Shaping a minibinder against a Prevotella endonuclease domain

A phenylalanine sits beside a leucine on one helix of our target, an endonuclease domain-containing protein from an uncultured Prevotella species. Around this oily pair lie more hydrophobic side chains, some glutamates and a loop bearing lysines. Every structure here, and every gain, loss or tie, is a computational estimate and not a measurement.

The target sequence: MTYELLKEDARSNRKNMTEAESIFWSVVKKNALGERCLRQHIVGDYIVDFLFRRSKVIVEIDGGYHFTNEQQENDALRTDWLEHQGYKIVRFTNEQVLFDTNKVIEIIKVSLSREIRGSL

The starting binder, 68 residues long: QKRKLTEGEINLKANEKFQKPLKKEYLKLKKEGKLSPSEAEKQAFQSNSKLYDKYIKEVIEEQEKEQQ

Predicted starting complex, target first:
């Protein structure tokens, strides 16, 4: 897949956020957690839901893991590649974001603090 | 010493207030069994959107009182 096709998919995804993604974005946008968060950002051949680029923390919000076997294998390859590039991936369900937002944010804050301390 | 809340912090506090009515509507729609989980989330959110705006205003007012 070319970078230009990934750019168009990323633009479409940013226009069509789920309610959980919208809630999450409303809380983290404008450097609210102490660093910039990017939405539907391209990393290698993949689009990630949210990226804290300074800390290399990826946040994925998923509607309840409705994966086929093929999708599960592809997700494992994607996860492995991203982790080998130094990214930390944190996953939440839509329900966690919608109904337990504070806990989601606290987990992310801990992840960001650990990565920032490591870079000092 | 109290500092001004960021927009994100205001939204987080409003979401804390919003979670109960949102979840109540979501569970009602889910029990009816006519909507997928994502459809039920969307409908529950749309049905309560004015209430979310009310909670945003309440959080801002609460912040203003605490800074006095």
């Amino acid at each position: 897949m070319t970078y230009e096709l990934l750019k168009e998919d990323a633009r479409s995804n940013r226009k069509n956020m789920t309610e959980a993604e919208s809630i999450f974005w409303s809380v983290v946008k404008k450097n609210a957690l102490g660093e910039r968060c990017l939405r539907q950002h391209i990393v290698g051949d993949y689009i990630v839901d949210f990226l804290f680029r300074r800390s290399k923390v990826i946040v994925e919000i998923d509607g309840g893991y409705h994966f086929t076997n093929e999708q599960q294998e592809n997700d494992a390859l994607r996860t492995d590649w991203l982790e080998h590039q130094g990214y930390k991936i944190v996953r939440f369900t839509n329900e966690q974001v919608l109904f337990d937002t504070n806990k989601v944010i606290e987990i992310i804050k801990v992840s960001l603090s650990r990565e920032i301390r490591g870079s000092l | 010493q109290k500092r001004k809340l960021t927009e994100g912090e205001i939204n987080l506090k409003a979401n804390e207030k919003f979670q109960k009515p949102l979840k109540k509507e979501y569970l009602k729609l889910k029990k009816e069994g006519k909507l997928s989980p994502s459809e039920a989330e969307k409908q529950a959110f749309q049905s309560n959107s004015k209430l979310y705006d009310k909670y945003i205003k309440e959080v801002i007012e609460e912040q203003e009182k605490e800074q006095q």

The binder's first helix runs past target S26, V27, F99, T101 and N102, while its second faces target E19, I23 and L98. Each step makes changes to the reference, the best design so far, and is judged against it.

Step 1. After E7->D, K42->L and F45->A, is the binder predicted to hold the target more or less avidly?

Result: Far less avidly, it seems, and the variant cannot be placed reliably. In the reference, binder E7 forms salt bridges with target K29 and K30, K42 lies against target E19, and F45 covers target E19 and I23. Shortening the acid, removing a positive charge and deleting a ring could each be costly.

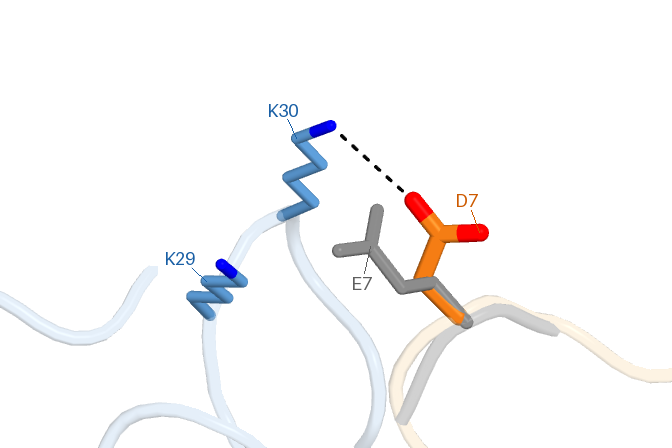
E7->D beside target K29 and K30, with the old side chain gray, the new one orange and target residues blue. Dashes in these pictures mark polar contacts in a single prediction; the text goes by what most predictions agree on, which may be fewer bonds.

Step 2. How does modelled binding shift, if at all, with N15->Q and E41->I?

Result: It shifts upward. On the first helix, the longer Q15 keeps its contact with target I23, reaches T101 and hydrogen-bonds to the L98 backbone. On the second, I41 replaces an acid that sat close to target E95, probably easing repulsion, and rests against target E19 and L98. Binder Y26 also gains contact with target E95, and F45 with target L98. Both changes enter the reference and share the credit.

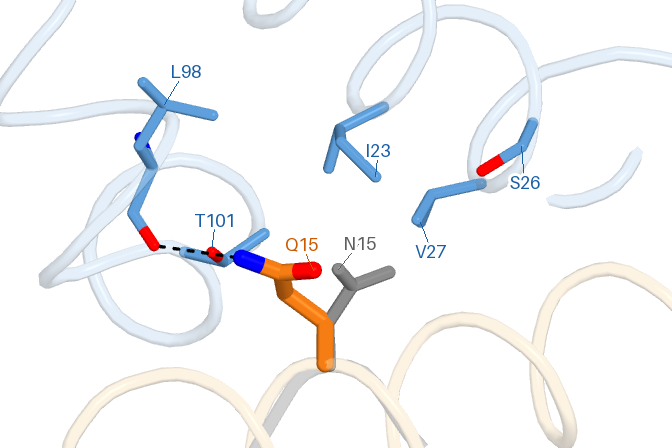
N15->Q among target I23, S26, V27, L98 and T101.

Step 3. Are G8->W, Q19->V and K23->F expected to enhance or reduce affinity?

Result: They are expected to reduce it sharply, and no trustworthy pose emerges. Binder G8 sits just off target S26, V27 and A32, where tryptophan may not fit. Binder Q19 and K23 both lean on target F99, so surrounding that ring with oilier side chains is apparently not enough.

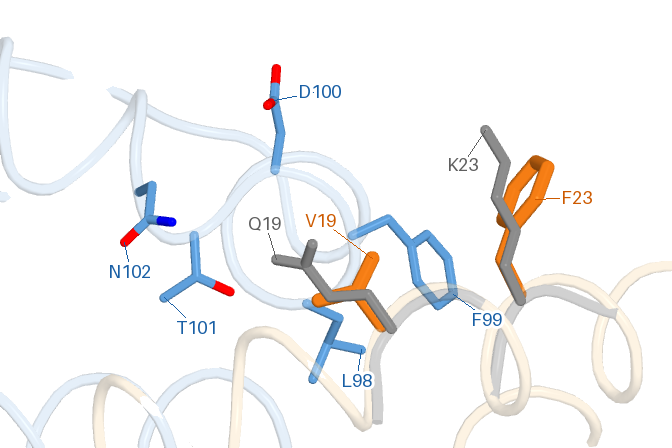
Q19->V and K23->F, laid onto the earlier design's pose, near target L98, F99 and T101.

Step 4. Does the Q15->R, Y26->M, F45->M variant bind less or more avidly than the reference in the model?

Result: Much less avidly, with no dependable placement. These changes disturb binder Q15's backbone hydrogen bond, Y26's contacts with target E95 and F99, and F45's cover over target E19, I23 and L98. Methionine offers neither a flat ring nor tyrosine's hydroxyl, which hydrogen-bonds to target E95.

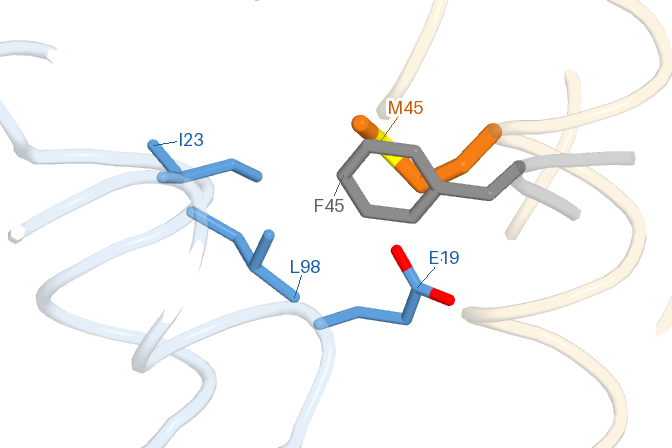
F45->M beside target E19, I23 and L98.

Step 5. After L12->V and Y26->K, is predicted binding tighter or looser?

Result: Far looser, and the pose becomes uncertain. Binder L12 nestles among target V27, T101 and N102, which the shorter valine may struggle to reach. Lysine at 26 could in principle pair with target E95, but it gives up the ring that meets target F99.

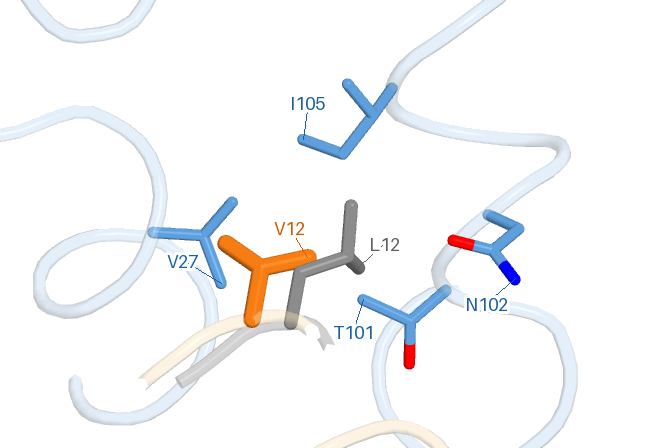
L12->V, laid onto the earlier design's pose, near target V27, T101, N102 and I105.

Step 6. Which way, if any, does computed binding move with Q19->S, Y52->R and K65->R?

Result: It moves upward. Binder S19 still touches target F99, although glutamine's hydrogen bond to target T101 is gone. On the second helix, R52 rests against target I23, which tyrosine only grazed, while R65 makes no lasting contact. The closer fit at 52 may help, but no change is tested alone. All three join the reference.

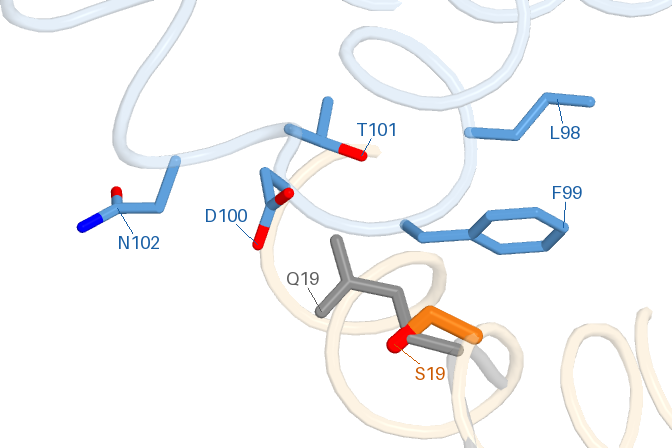
Q19->S near target L98, F99, T101 and N102.

Step 7. Should we expect L12->F, Y26->L and P37->V to raise or lower affinity?

Result: The prediction is a steep drop, without a credible pose. Phenylalanine may crowd binder L12's niche by target V27 and T101, and leucine at 26 cannot hydrogen-bond to target E95. Binder P37 only brushes that glutamate, though proline may help start the second helix.

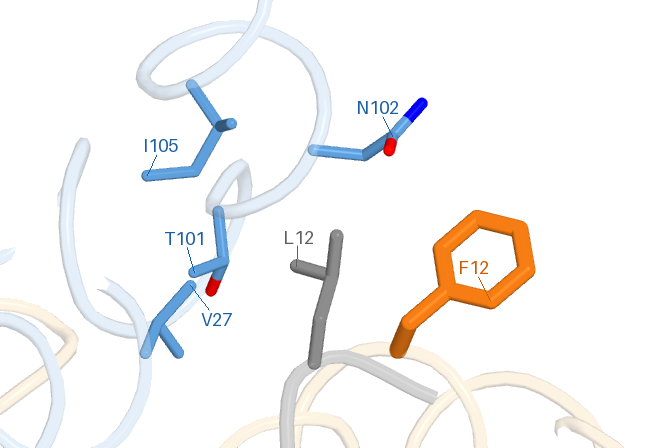
L12->F, laid onto the earlier design's pose, near target V27, T101, N102 and I105.

Step 8. Is the S36->N, S38->K, E39->Q variant modelled as a weaker or stronger binder than the reference?

Result: About equally strong, so the reference stays. These positions span the binder's loop and the start of its second helix, and none had a persistent target contact. The new K38 merely skims target N94.

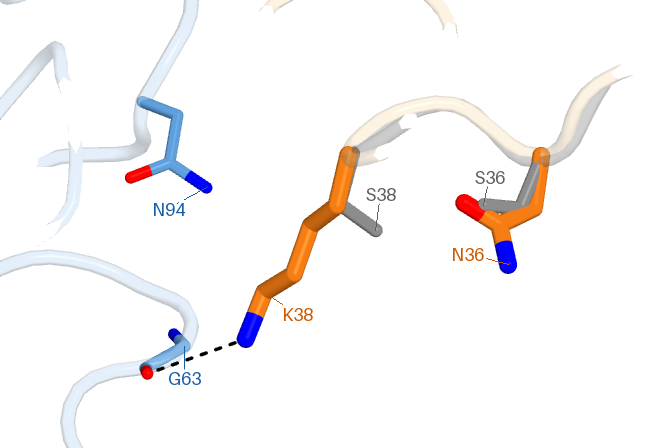
S38->K and S36->N, with target G63 and N94.

Step 9. After L22->G, I41->F and R52->K, does the model show more or less avid binding?

Result: Much less avid, and the binder's position is unresolved. Binder L22 bridges target L98 and F99, so glycine removes hydrophobic contact and probably loosens the helix. Phenylalanine at 41 may be too bulky beside target L98, and lysine at 52 may meet target I23 differently.

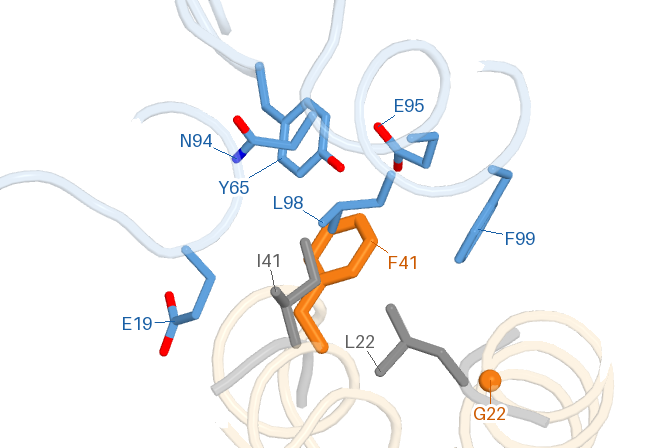
I41->F and L22->G near target E19, E95, L98 and F99.

Step 10. How does predicted binding respond to K13->I, Q15->F and P37->K?

Result: It shifts downward. Binder F15 contacts target I23, L98 and T101 but cannot make the backbone hydrogen bond, while S19 loses target F99 and L22 loses target L98. Position 13 stays out of contact. Binder K37 gains a salt bridge to target E95 and a hydrogen bond to target Y65, and binder E16 and R52 add hydrogen bonds too, apparently without compensating.

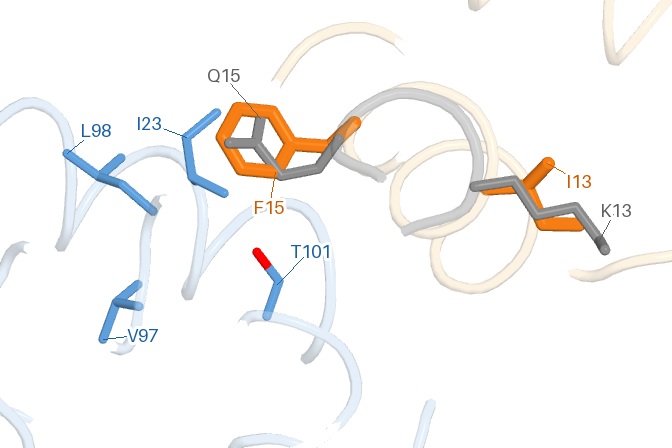
Q15->F and K13->I, with target I23, V97, L98 and T101.

Step 11. Are N11->L, Q15->W and P37->L expected to be affinity-enhancing or affinity-reducing?

Result: Expected to be strongly reducing. Binder L11 loses asparagine's hydrogen bond to the target S26 backbone, and L37 scarcely meets target E95. W15 hydrogen-bonds to both the target L98 backbone and T101, yet binder E7, S19 and L22 lose their links to target K29, F99 and L98, respectively. As in step 10, a large ring at 15 may be prying its neighbors away.

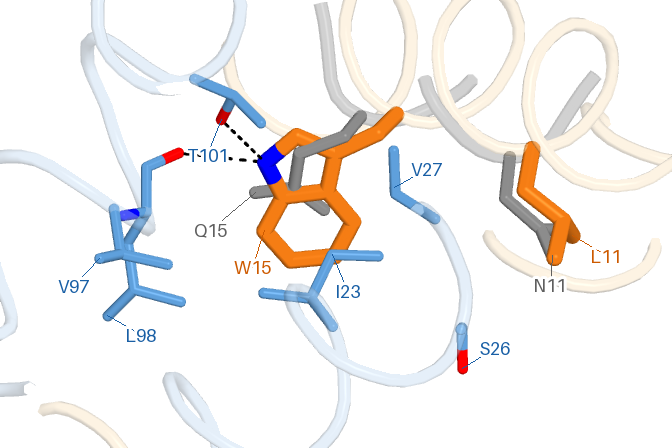
Q15->W and N11->L near target I23, S26, L98 and T101.

Step 12. Does the I10->V, Q46->K variant bind less or more avidly in the calculation?

Result: About equally avidly, and the reference is kept. Neither binder position, one on each helix, engages the target before or after, which probably explains the tie.

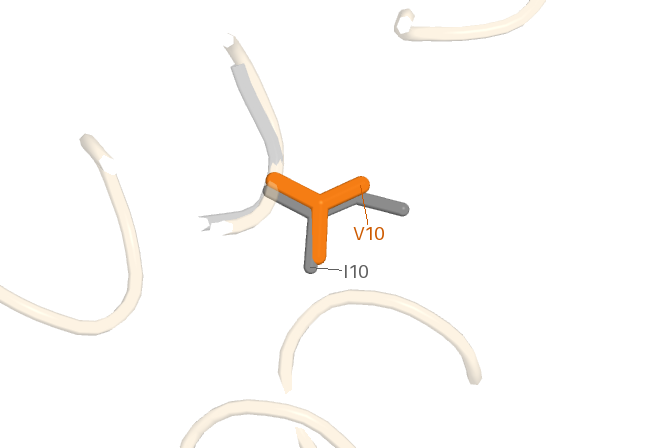
I10->V, with no target residue close enough to draw.

Step 13. After P37->K and S49->A, does predicted binding strengthen or weaken?

Result: Apparently neither, so the reference stands. Binder K37 again forms a salt bridge with target E95, while position 49 stays clear of the target. A charge pair at the rim may do little more than replace interactions with water. The tie also suggests K37 is not behind the loss in step 10.

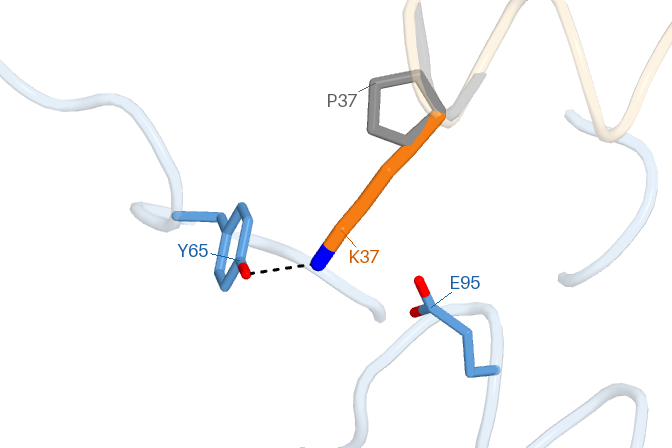
P37->K beside target Y65 and E95.

Step 14. Where does modelled binding go with Q15->E, S19->T and K23->R?

Result: It goes sharply down. Binder T19 and R23 both keep contact with target F99, but E15 retains only target I23, losing T101 and the bond to the L98 backbone. Glutamate has glutamine's shape, yet it cannot donate that hydrogen bond and brings a charge to an oily spot, making it the likeliest cause.

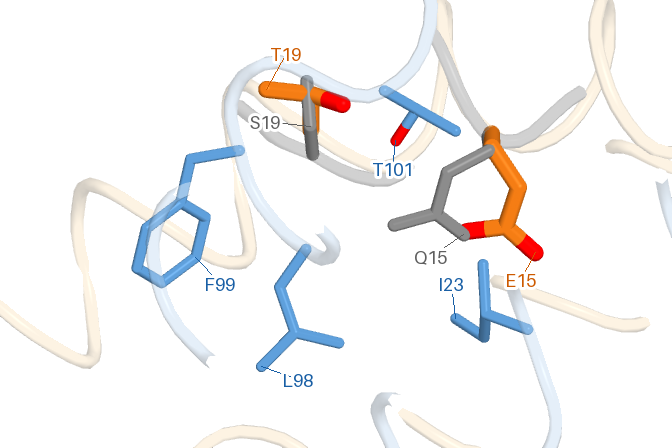
Q15->E and S19->T near target I23, L98, F99 and T101.

Step 15. Would Q15->M, I41->T and R52->Y be expected to improve or reduce affinity?

Result: They are expected to reduce it. Binder M15 fits against target I23, L98 and T101 without the backbone hydrogen bond, and N11 loses its own bond to the target S26 backbone. The more polar T41 touches target E95 and L98, and Y52 still meets target I23. The missing hydrogen bonds offer a plausible explanation.

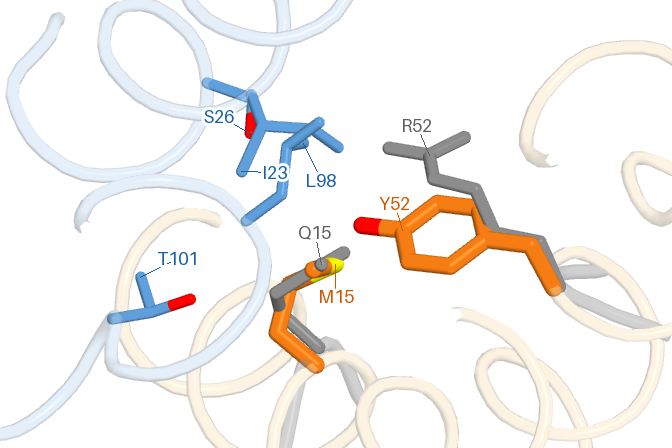
Q15->M and R52->Y near target I23, S26, L98 and T101.

Step 16. Is the Y55->F, Q67->L variant predicted to bind less or more avidly than the reference?

Result: With much the same avidity, and neither change is kept. Both lie late in the binder's second helix, without sustained target contact in either form.

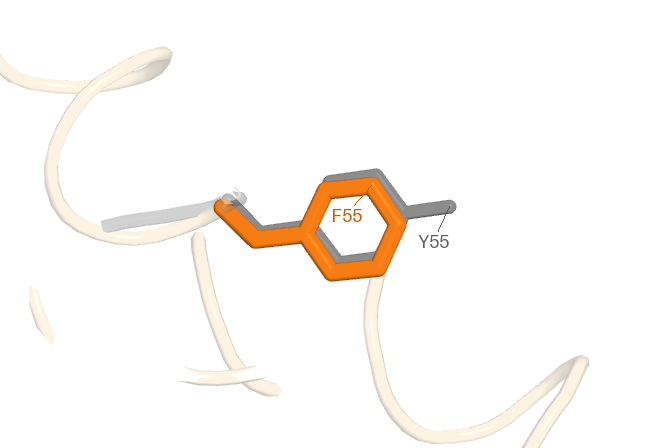
Y55->F, with no target residue near enough to appear.

Step 17. After G8->A and S19->A, is computed binding stronger or weaker?

Result: It looks essentially unchanged, and the reference stays. Binder A8 now rests on target V27, and A19 keeps the contact with target F99. This suggests that there is room for a methyl group at 8 and that the hydroxyl at 19 is dispensable.

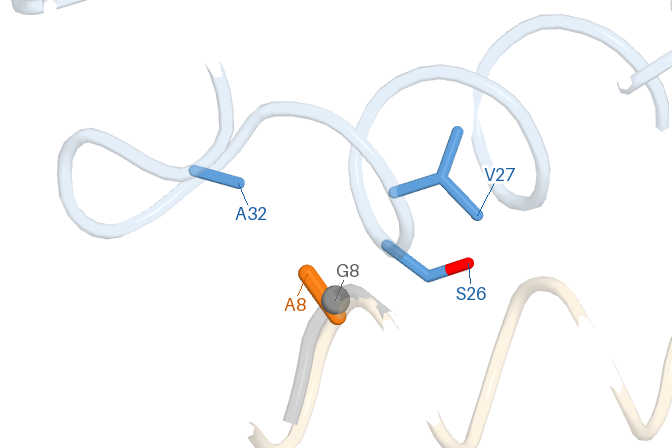
G8->A beside target S26, V27 and A32.

The best design overall is the one from step 6, carrying N15->Q, Q19->S, E41->I, Y52->R and K65->R. It is predicted to bind far better than the start, with a confidently modelled interface.

Its sequence: QKRKLTEGEINLKAQEKFSKPLKKEYLKLKKEGKLSPSEAIKQAFQSNSKLRDKYIKEVIEEQEREQQ

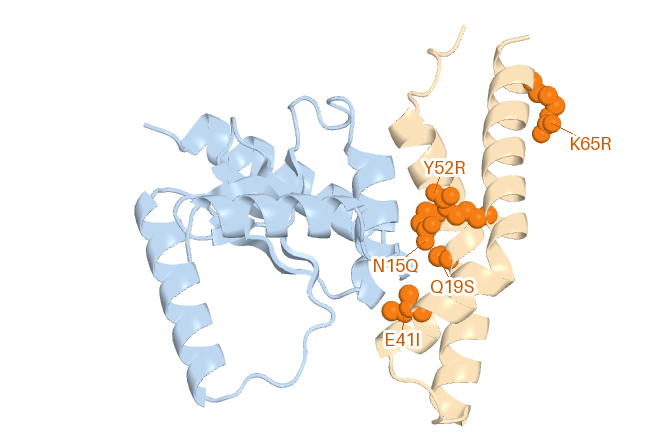
The whole final complex, with the target pale blue, the binder pale orange and side chains that differ from the start as orange spheres.

So what does this target want? The predictions favor covering its hydrophobic patch of I23, V27, L98 and F99 with well-sized side chains: binder L12, L22, I41 and F45, plus Y26, whose hydroxyl also reaches target E95. They favor glutamine at binder position 15, which combines a snug fit with a hydrogen bond to the target L98 backbone, and asparagine at 11 for the target S26 backbone. Around the edge, binder E7 pairs with target K29 and K30, K42 lies by target E19, R52 meets target I23, and K23 flanks target F99.

Small residues suit binder positions 8 (glycine or alanine) and 19 (serine or alanine), while the tested positions away from the interface appear mostly forgiving. The predictions argue against an acid at 41, near target E95, against rings or charges at 15, and against giving up the aromatics at 26 and 45. Because every step combines changes, these preferences are inferences about a set of positions, and no single residue's share is established.